# A nanobody against a bacterial COQ10 START domain protein

How does a binder recognize a surface with few polar groups to pair with? This site on the bacterial coenzyme Q-binding protein COQ10 START domain-containing protein consists mostly of aliphatic and aromatic side chains, spread over helices, strands and loops. Every complex described here is a computed model, and every binding outcome is predicted from such models rather than measured.

Target sequence: MYSIHKTVELPIPMEKAWDFFSRPENLSTMTPTHMNFRILNGKPKPMYAGQLISYYVSPFKGIKVLWVTEITHVTDNSFFVDEQRIGPYKLWHHQHFIKPIKNGVLVEDIVHYAMPYGFIGKILNTFLVRKKLRHIFEYRSKKLIELFGSYEH

Starting nanobody: EVQLLESGGGEVQPGGSLRLSCAASGFTVSSYVMSWYRQAPGKQREWVSVIIFDGITAYAESVKGRFTISRDNAKNTLYLQMSSLRAEDTAVYYCAKSEVFFGLIIPTYWGQGTLVTVKP

Numbering is sequential along each chain and follows no antibody scheme. Each round mutates the current lead, the best nanobody so far.

## The CDR3 loop

Round 1 combines G103→Y and I105→Y. G103 lightly brushes the target's P88, Y89 and M115 through Y117, while I105 rests on the target's Y117 and L124 and makes a backbone hydrogen bond to Y117. The variant is a far poorer predicted binder, with no reliable pose. Crowding by either new ring is a plausible cause.

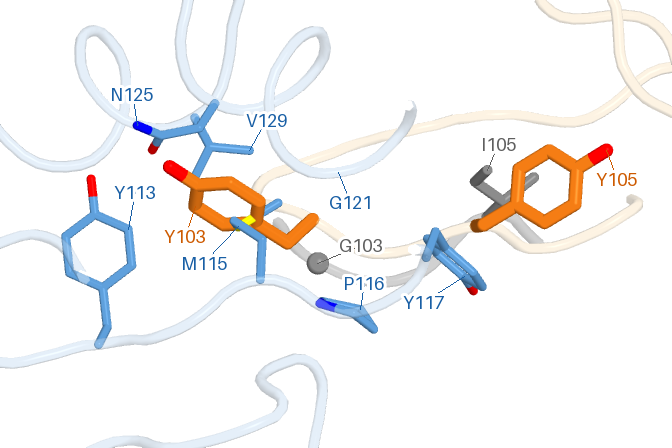
G103→Y and I105→Y are overlaid on the earlier pose near target M115, P116 and Y117, with old side chains gray, new ones orange and target residues blue. These views use one predicted model apiece and draw its polar contacts as dashes; the discussion ignores those that don't recur across predictions.

Round 2 makes I105→V alone, shortening the side chain that meets the target's Y117 and L124. The predicted effect is negative. The binding geometry is uncertain, but isoleucine's extra carbon may be needed to fill this space.

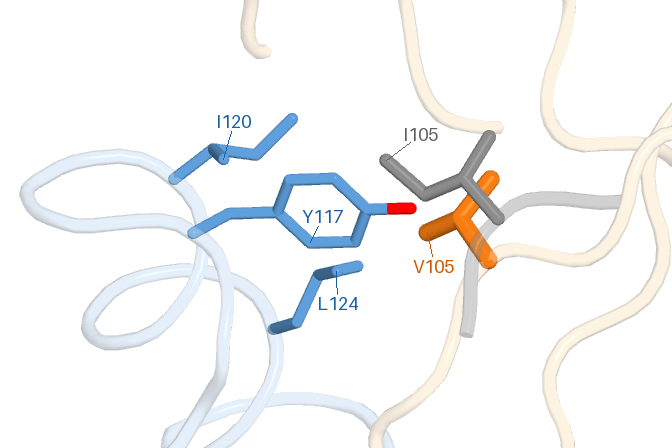
I105→V is shown with target Y117, I120 and L124.

Round 3 pairs E99→A, at a contact with the target's F60, with G103→T, near its P88 and Y89. The result is a poorer predicted binder that cannot be placed with confidence. Threonine may fit badly where glycine sat, though the two effects cannot be separated.

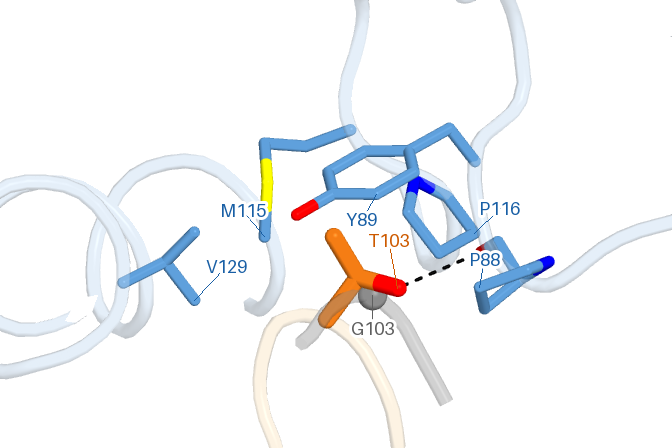
G103→T appears among target P88, Y89, M115 and P116.

## CDR2 and the flank of CDR3

Round 4 introduces D54→K in CDR2, where aspartate only grazes the target's F127. This is a better predicted binder and becomes the current lead. Lysine lies against F127, probably because its methylene chain offers the ring more nonpolar surface than a short carboxylate side chain does.

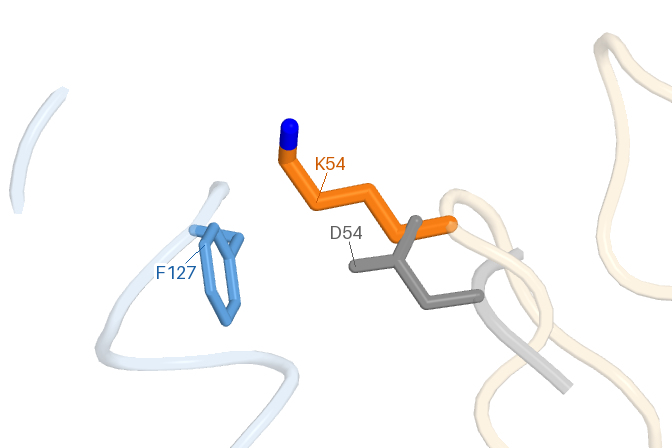
D54→K is shown beside target F127.

In round 5, I106→Y replaces a side chain resting on the target's I63. The predicted effect is negative. Tyrosine contacts the target's V65 instead, suggesting that the longer, flat side chain cannot use isoleucine's seat.

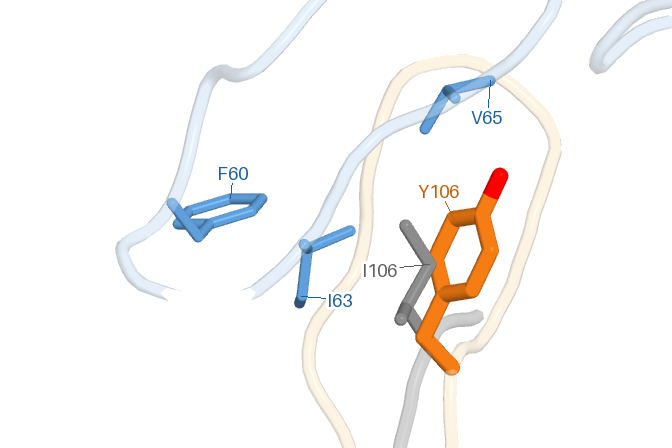
I106→Y appears with target F60, I63 and V65.

Round 6 makes F53→V and A58→W. F53 covers the target's L124, F127 and L128, and A58 meets its I120. Predicted binding is much poorer, and no dependable pose emerges. Valine may leave a gap, tryptophan may crowd the helix, or both.

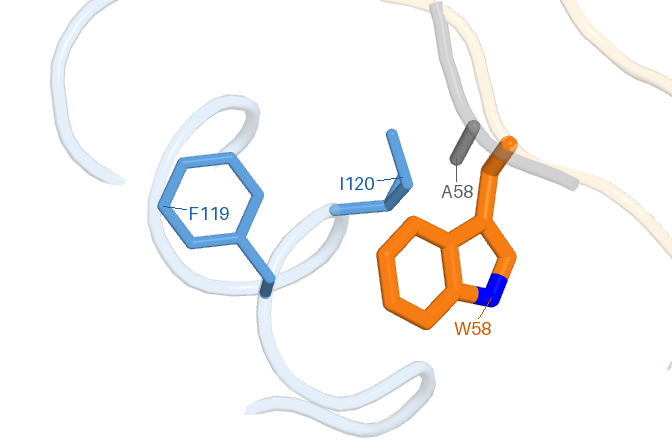
A58→W is shown near target F119 and I120.

## The patch around the target's M35 and W67

Round 7 brings E99→T and F102→Y. E99 touches the target's F60, while F102 sits among its M35, W67, P88, Y89, L133 and I136. The predicted effect is positive, and both mutations are kept. Y102 trades L133 and I136 for the target's V57, and T99 has no consistent partner. Nearby, the binder's V100 gains a backbone hydrogen bond to target K132, while binder F101 and T108 reach target S58 and F60, respectively. The loop seems to settle differently, through either mutation or both.

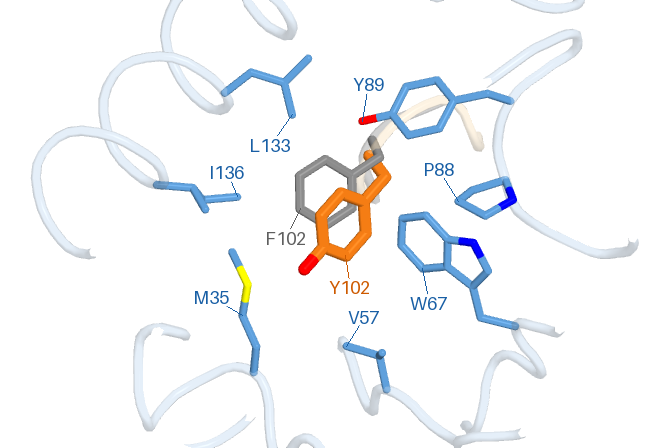
F102→Y is shown among target M35, V57, W67, P88 and Y89.

Round 8 combines K54→L, facing the target's F127, with Y102→L, facing its M35, V57, W67, P88 and Y89. The variant is a better predicted binder and takes over as the current lead. Both leucines keep those partners, and the binder's T99 now meets target F60. Removing a charge and a hydroxyl from nonpolar surroundings plausibly lowers the cost of shedding water, though each mutation's share is unknown.

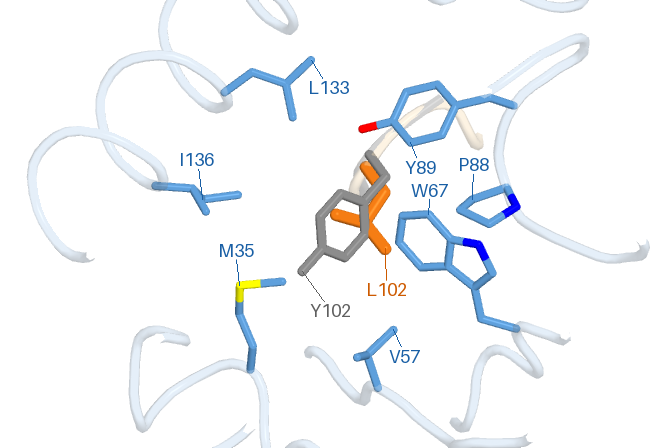
Y102→L appears with target M35, V57, W67, P88 and Y89.

In round 9, F101→N replaces a ring spanning the target's M35, V57, S58, P59 and V65. The predicted effect is negative. Asparagine retains only P59, and the binder's L102 leaves target W67 and Y89 while picking up V65. A small amide apparently neither covers this patch nor holds its neighbor in place.

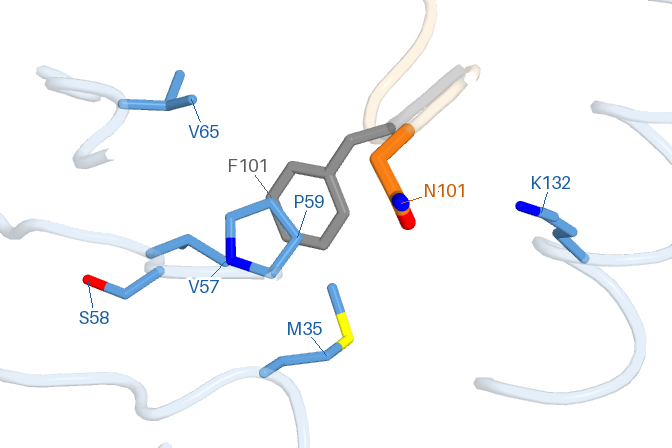
F101→N is shown with target M35, V57, P59 and V65.

Round 10 joins F53→P, over the target's L124, F127 and L128, with L104→M, against its V65 and P88. A poorer predicted binder results. Methionine keeps leucine's partners, but proline makes no lasting contact, and the binder's V50 and I52 lose target I120 and L124, respectively. These changes suggest that proline unsettles CDR2.

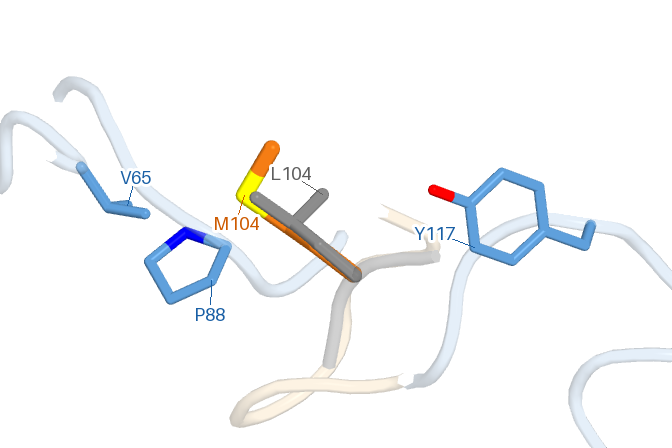
L104→M appears beside target V65, P88 and Y117.

Round 11 makes L102→V and G103→V. L102 contacts the target's M35, V57, W67, P88 and Y89, while G103 skims the adjoining target loops. The predicted effect is negative. V103 packs against those loops and target V129, but V102 keeps only P88 and Y89, and the binder's F101 loses M35. The added packing seems not to repay the lost reach.

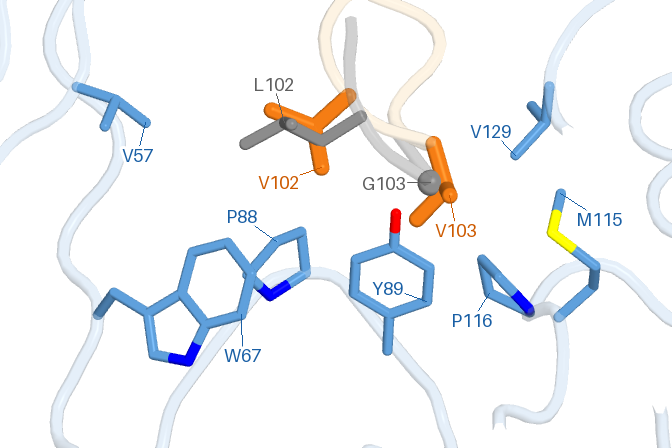
L102→V and G103→V are shown with target W67, P88, Y89, M115 and V129.

## The helix face and the CDR3 tip

Round 12 tries V33→I in CDR1, where valine has no regular target partner, and T57→I, where threonine grazes the target's I120. The predicted effect is roughly neutral, so the current lead stays. The isoleucines merely brush target L124 and I120, respectively, and are probably too peripheral to matter much.

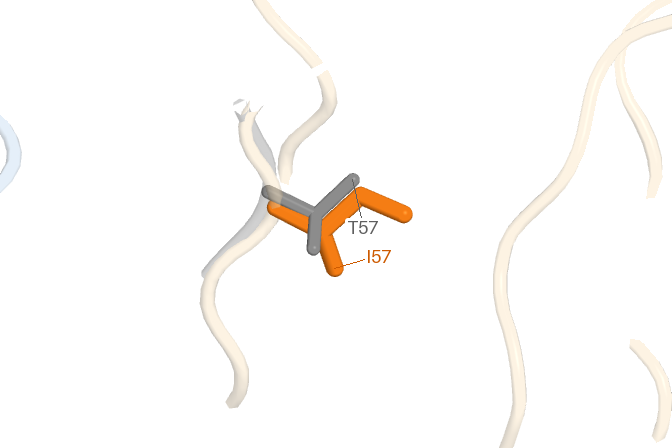
T57→I is shown with no target residue close enough to draw.

Round 13 combines I52→Y, on the target's helical I120, I123 and L124, with F101→Q, on the patch around its M35 and V57. The variant is a far poorer predicted binder and has no trustworthy pose. Extra bulk against the helix and a polar amide on a nonpolar patch could each contribute.

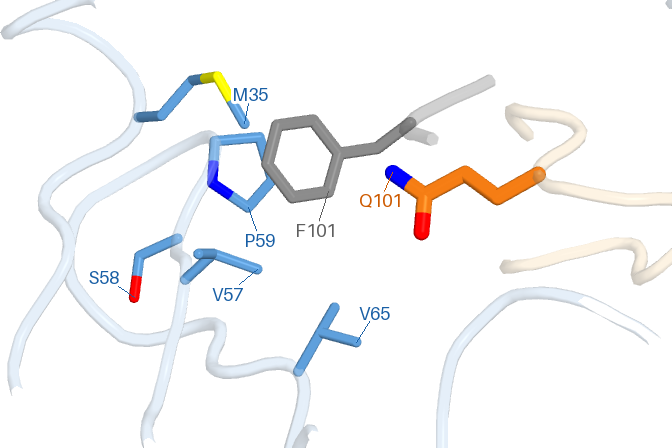
F101→Q is overlaid on the earlier pose near target M35, V57, P59 and V65.

Round 14 makes F101→I on that same patch, together with G103→M, where glycine lies close to the target's P88 and M115. The predicted effect is strongly negative, leaving the pose unresolved. Isoleucine may lack the ring's reach, and methionine may demand room or a backbone shape that the loop cannot provide.

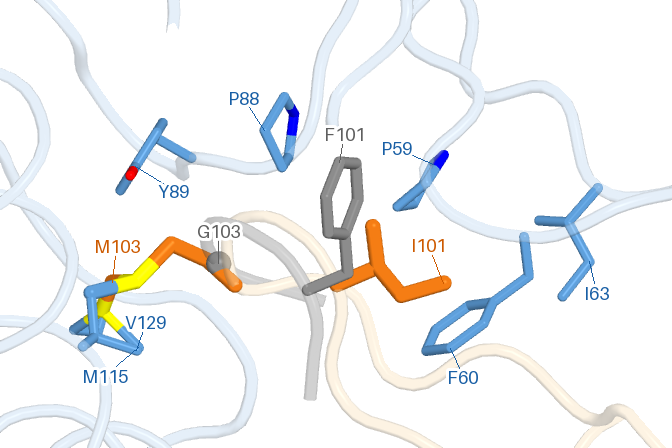
F101→I and G103→M appear with target P59, F60, P88, Y89 and M115.

In round 15, A58→L enlarges a methyl group that touches the target's I120. This is a poorer predicted binder. Leucine still meets I120, as the binder's I56 now does, but binder V50 loses it and binder I52 loses target L124. The larger side chain probably shifts CDR2 along the helix, consistent with round 6.

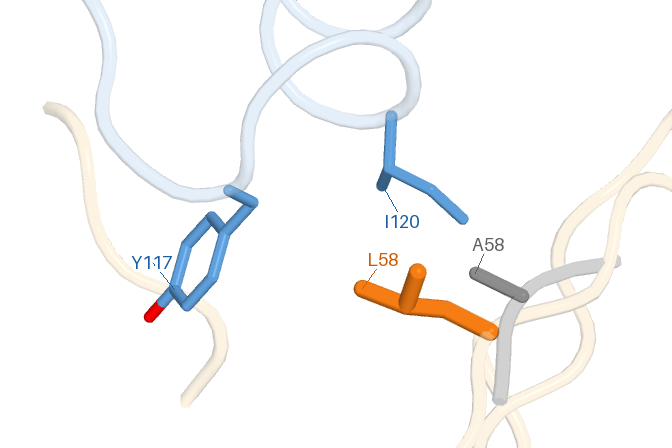
A58→L is shown near target Y117 and I120.

Round 16 pairs L102→F, beside the target's M35 and W67, with I105→L, on its Y117 and L124. The predicted effect is strongly negative. Yet both positions keep their partners, the hydrogen bond to Y117 survives, and F102 adds target I136, although binder I52 loses L124. The contacts do not explain so large a drop.

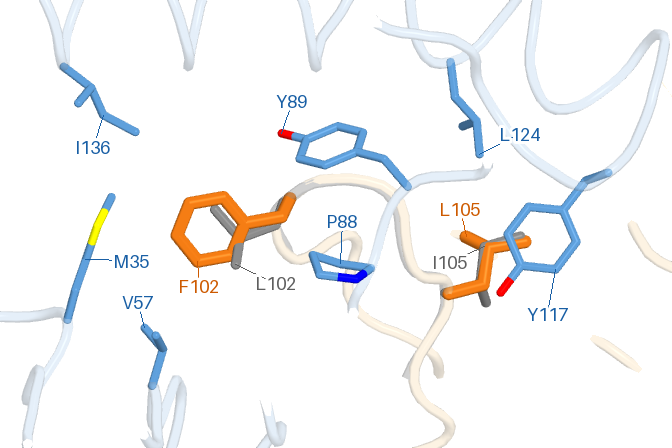
L102→F and I105→L are shown with target M35, Y89, Y117, L124 and I136.

Round 17 makes F101→K and L102→Y, at neighbors that share the target's M35 and V57. Predicted binding is far poorer, with no convincing placement. Since Y102 was accommodated in round 7, burying lysine's charge is the likelier cause.

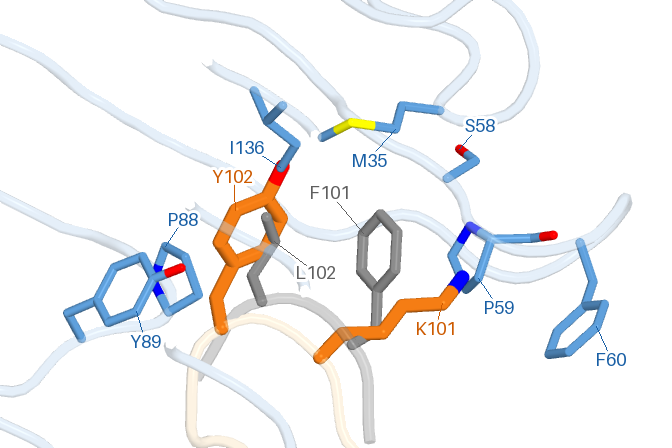
F101→K and L102→Y are overlaid on the earlier pose near target M35, P59, P88 and Y89.

Round 18 combines V33→I, at a position without stable contact, and L104→M, against the target's V65 and P88. Predicted binding is essentially unchanged, and neither mutation is kept. I33 grazes target L124, and M104 preserves leucine's contacts. Methionine thus seems tolerated, which points further to proline as the problem in round 10.

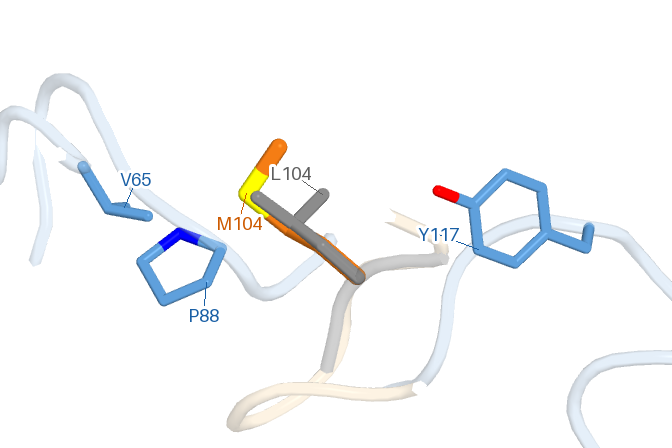
L104→M is shown with target V65, P88 and Y117.

## The interface as a whole

The best design is the one from round 8, a far better predicted binder than the start, with a moderately confident modeled interface. Its net mutations are D54→L, E99→T and F102→L.

Final nanobody: EVQLLESGGGEVQPGGSLRLSCAASGFTVSSYVMSWYRQAPGKQREWVSVIIFLGITAYAESVKGRFTISRDNAKNTLYLQMSSLRAEDTAVYYCAKSTVFLGLIIPTYWGQGTLVTVKP

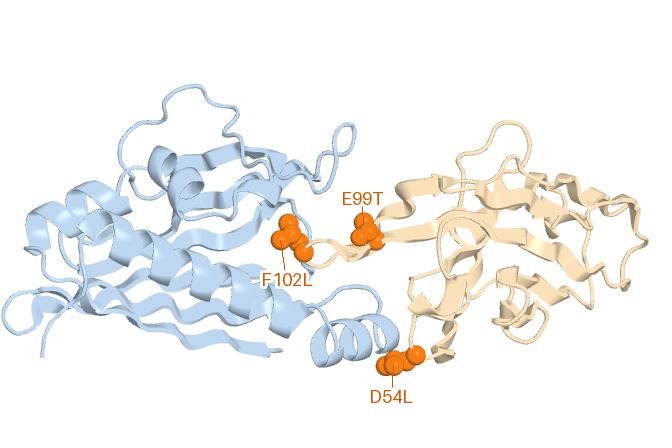
The whole final complex shows the target in pale blue and the binder in pale orange, with side chains that differ from the start as orange spheres.

The predictions favor closely fitted nonpolar side chains. Along the target's helix from F119 to F127, they favor the binder's I52, an aromatic F53, leucine at 54 and a small alanine at 58. In CDR3, they favor phenylalanine at 101 and leucine at 102 around the target's M35 and V57, with isoleucines at 105 and 106 and backbone hydrogen bonds from binder V100 and I105 to target K132 and Y117. Binder position 104 appears to accept leucine or methionine.

The predictions argue against polar or charged replacements for the binder's F101, added bulk at 58 or 106, a shorter side chain at 105, and replacing G103. The preferences at 52, 53, 99, 102 and 103, and for leucine at 54, are less certain because they rest on paired mutations.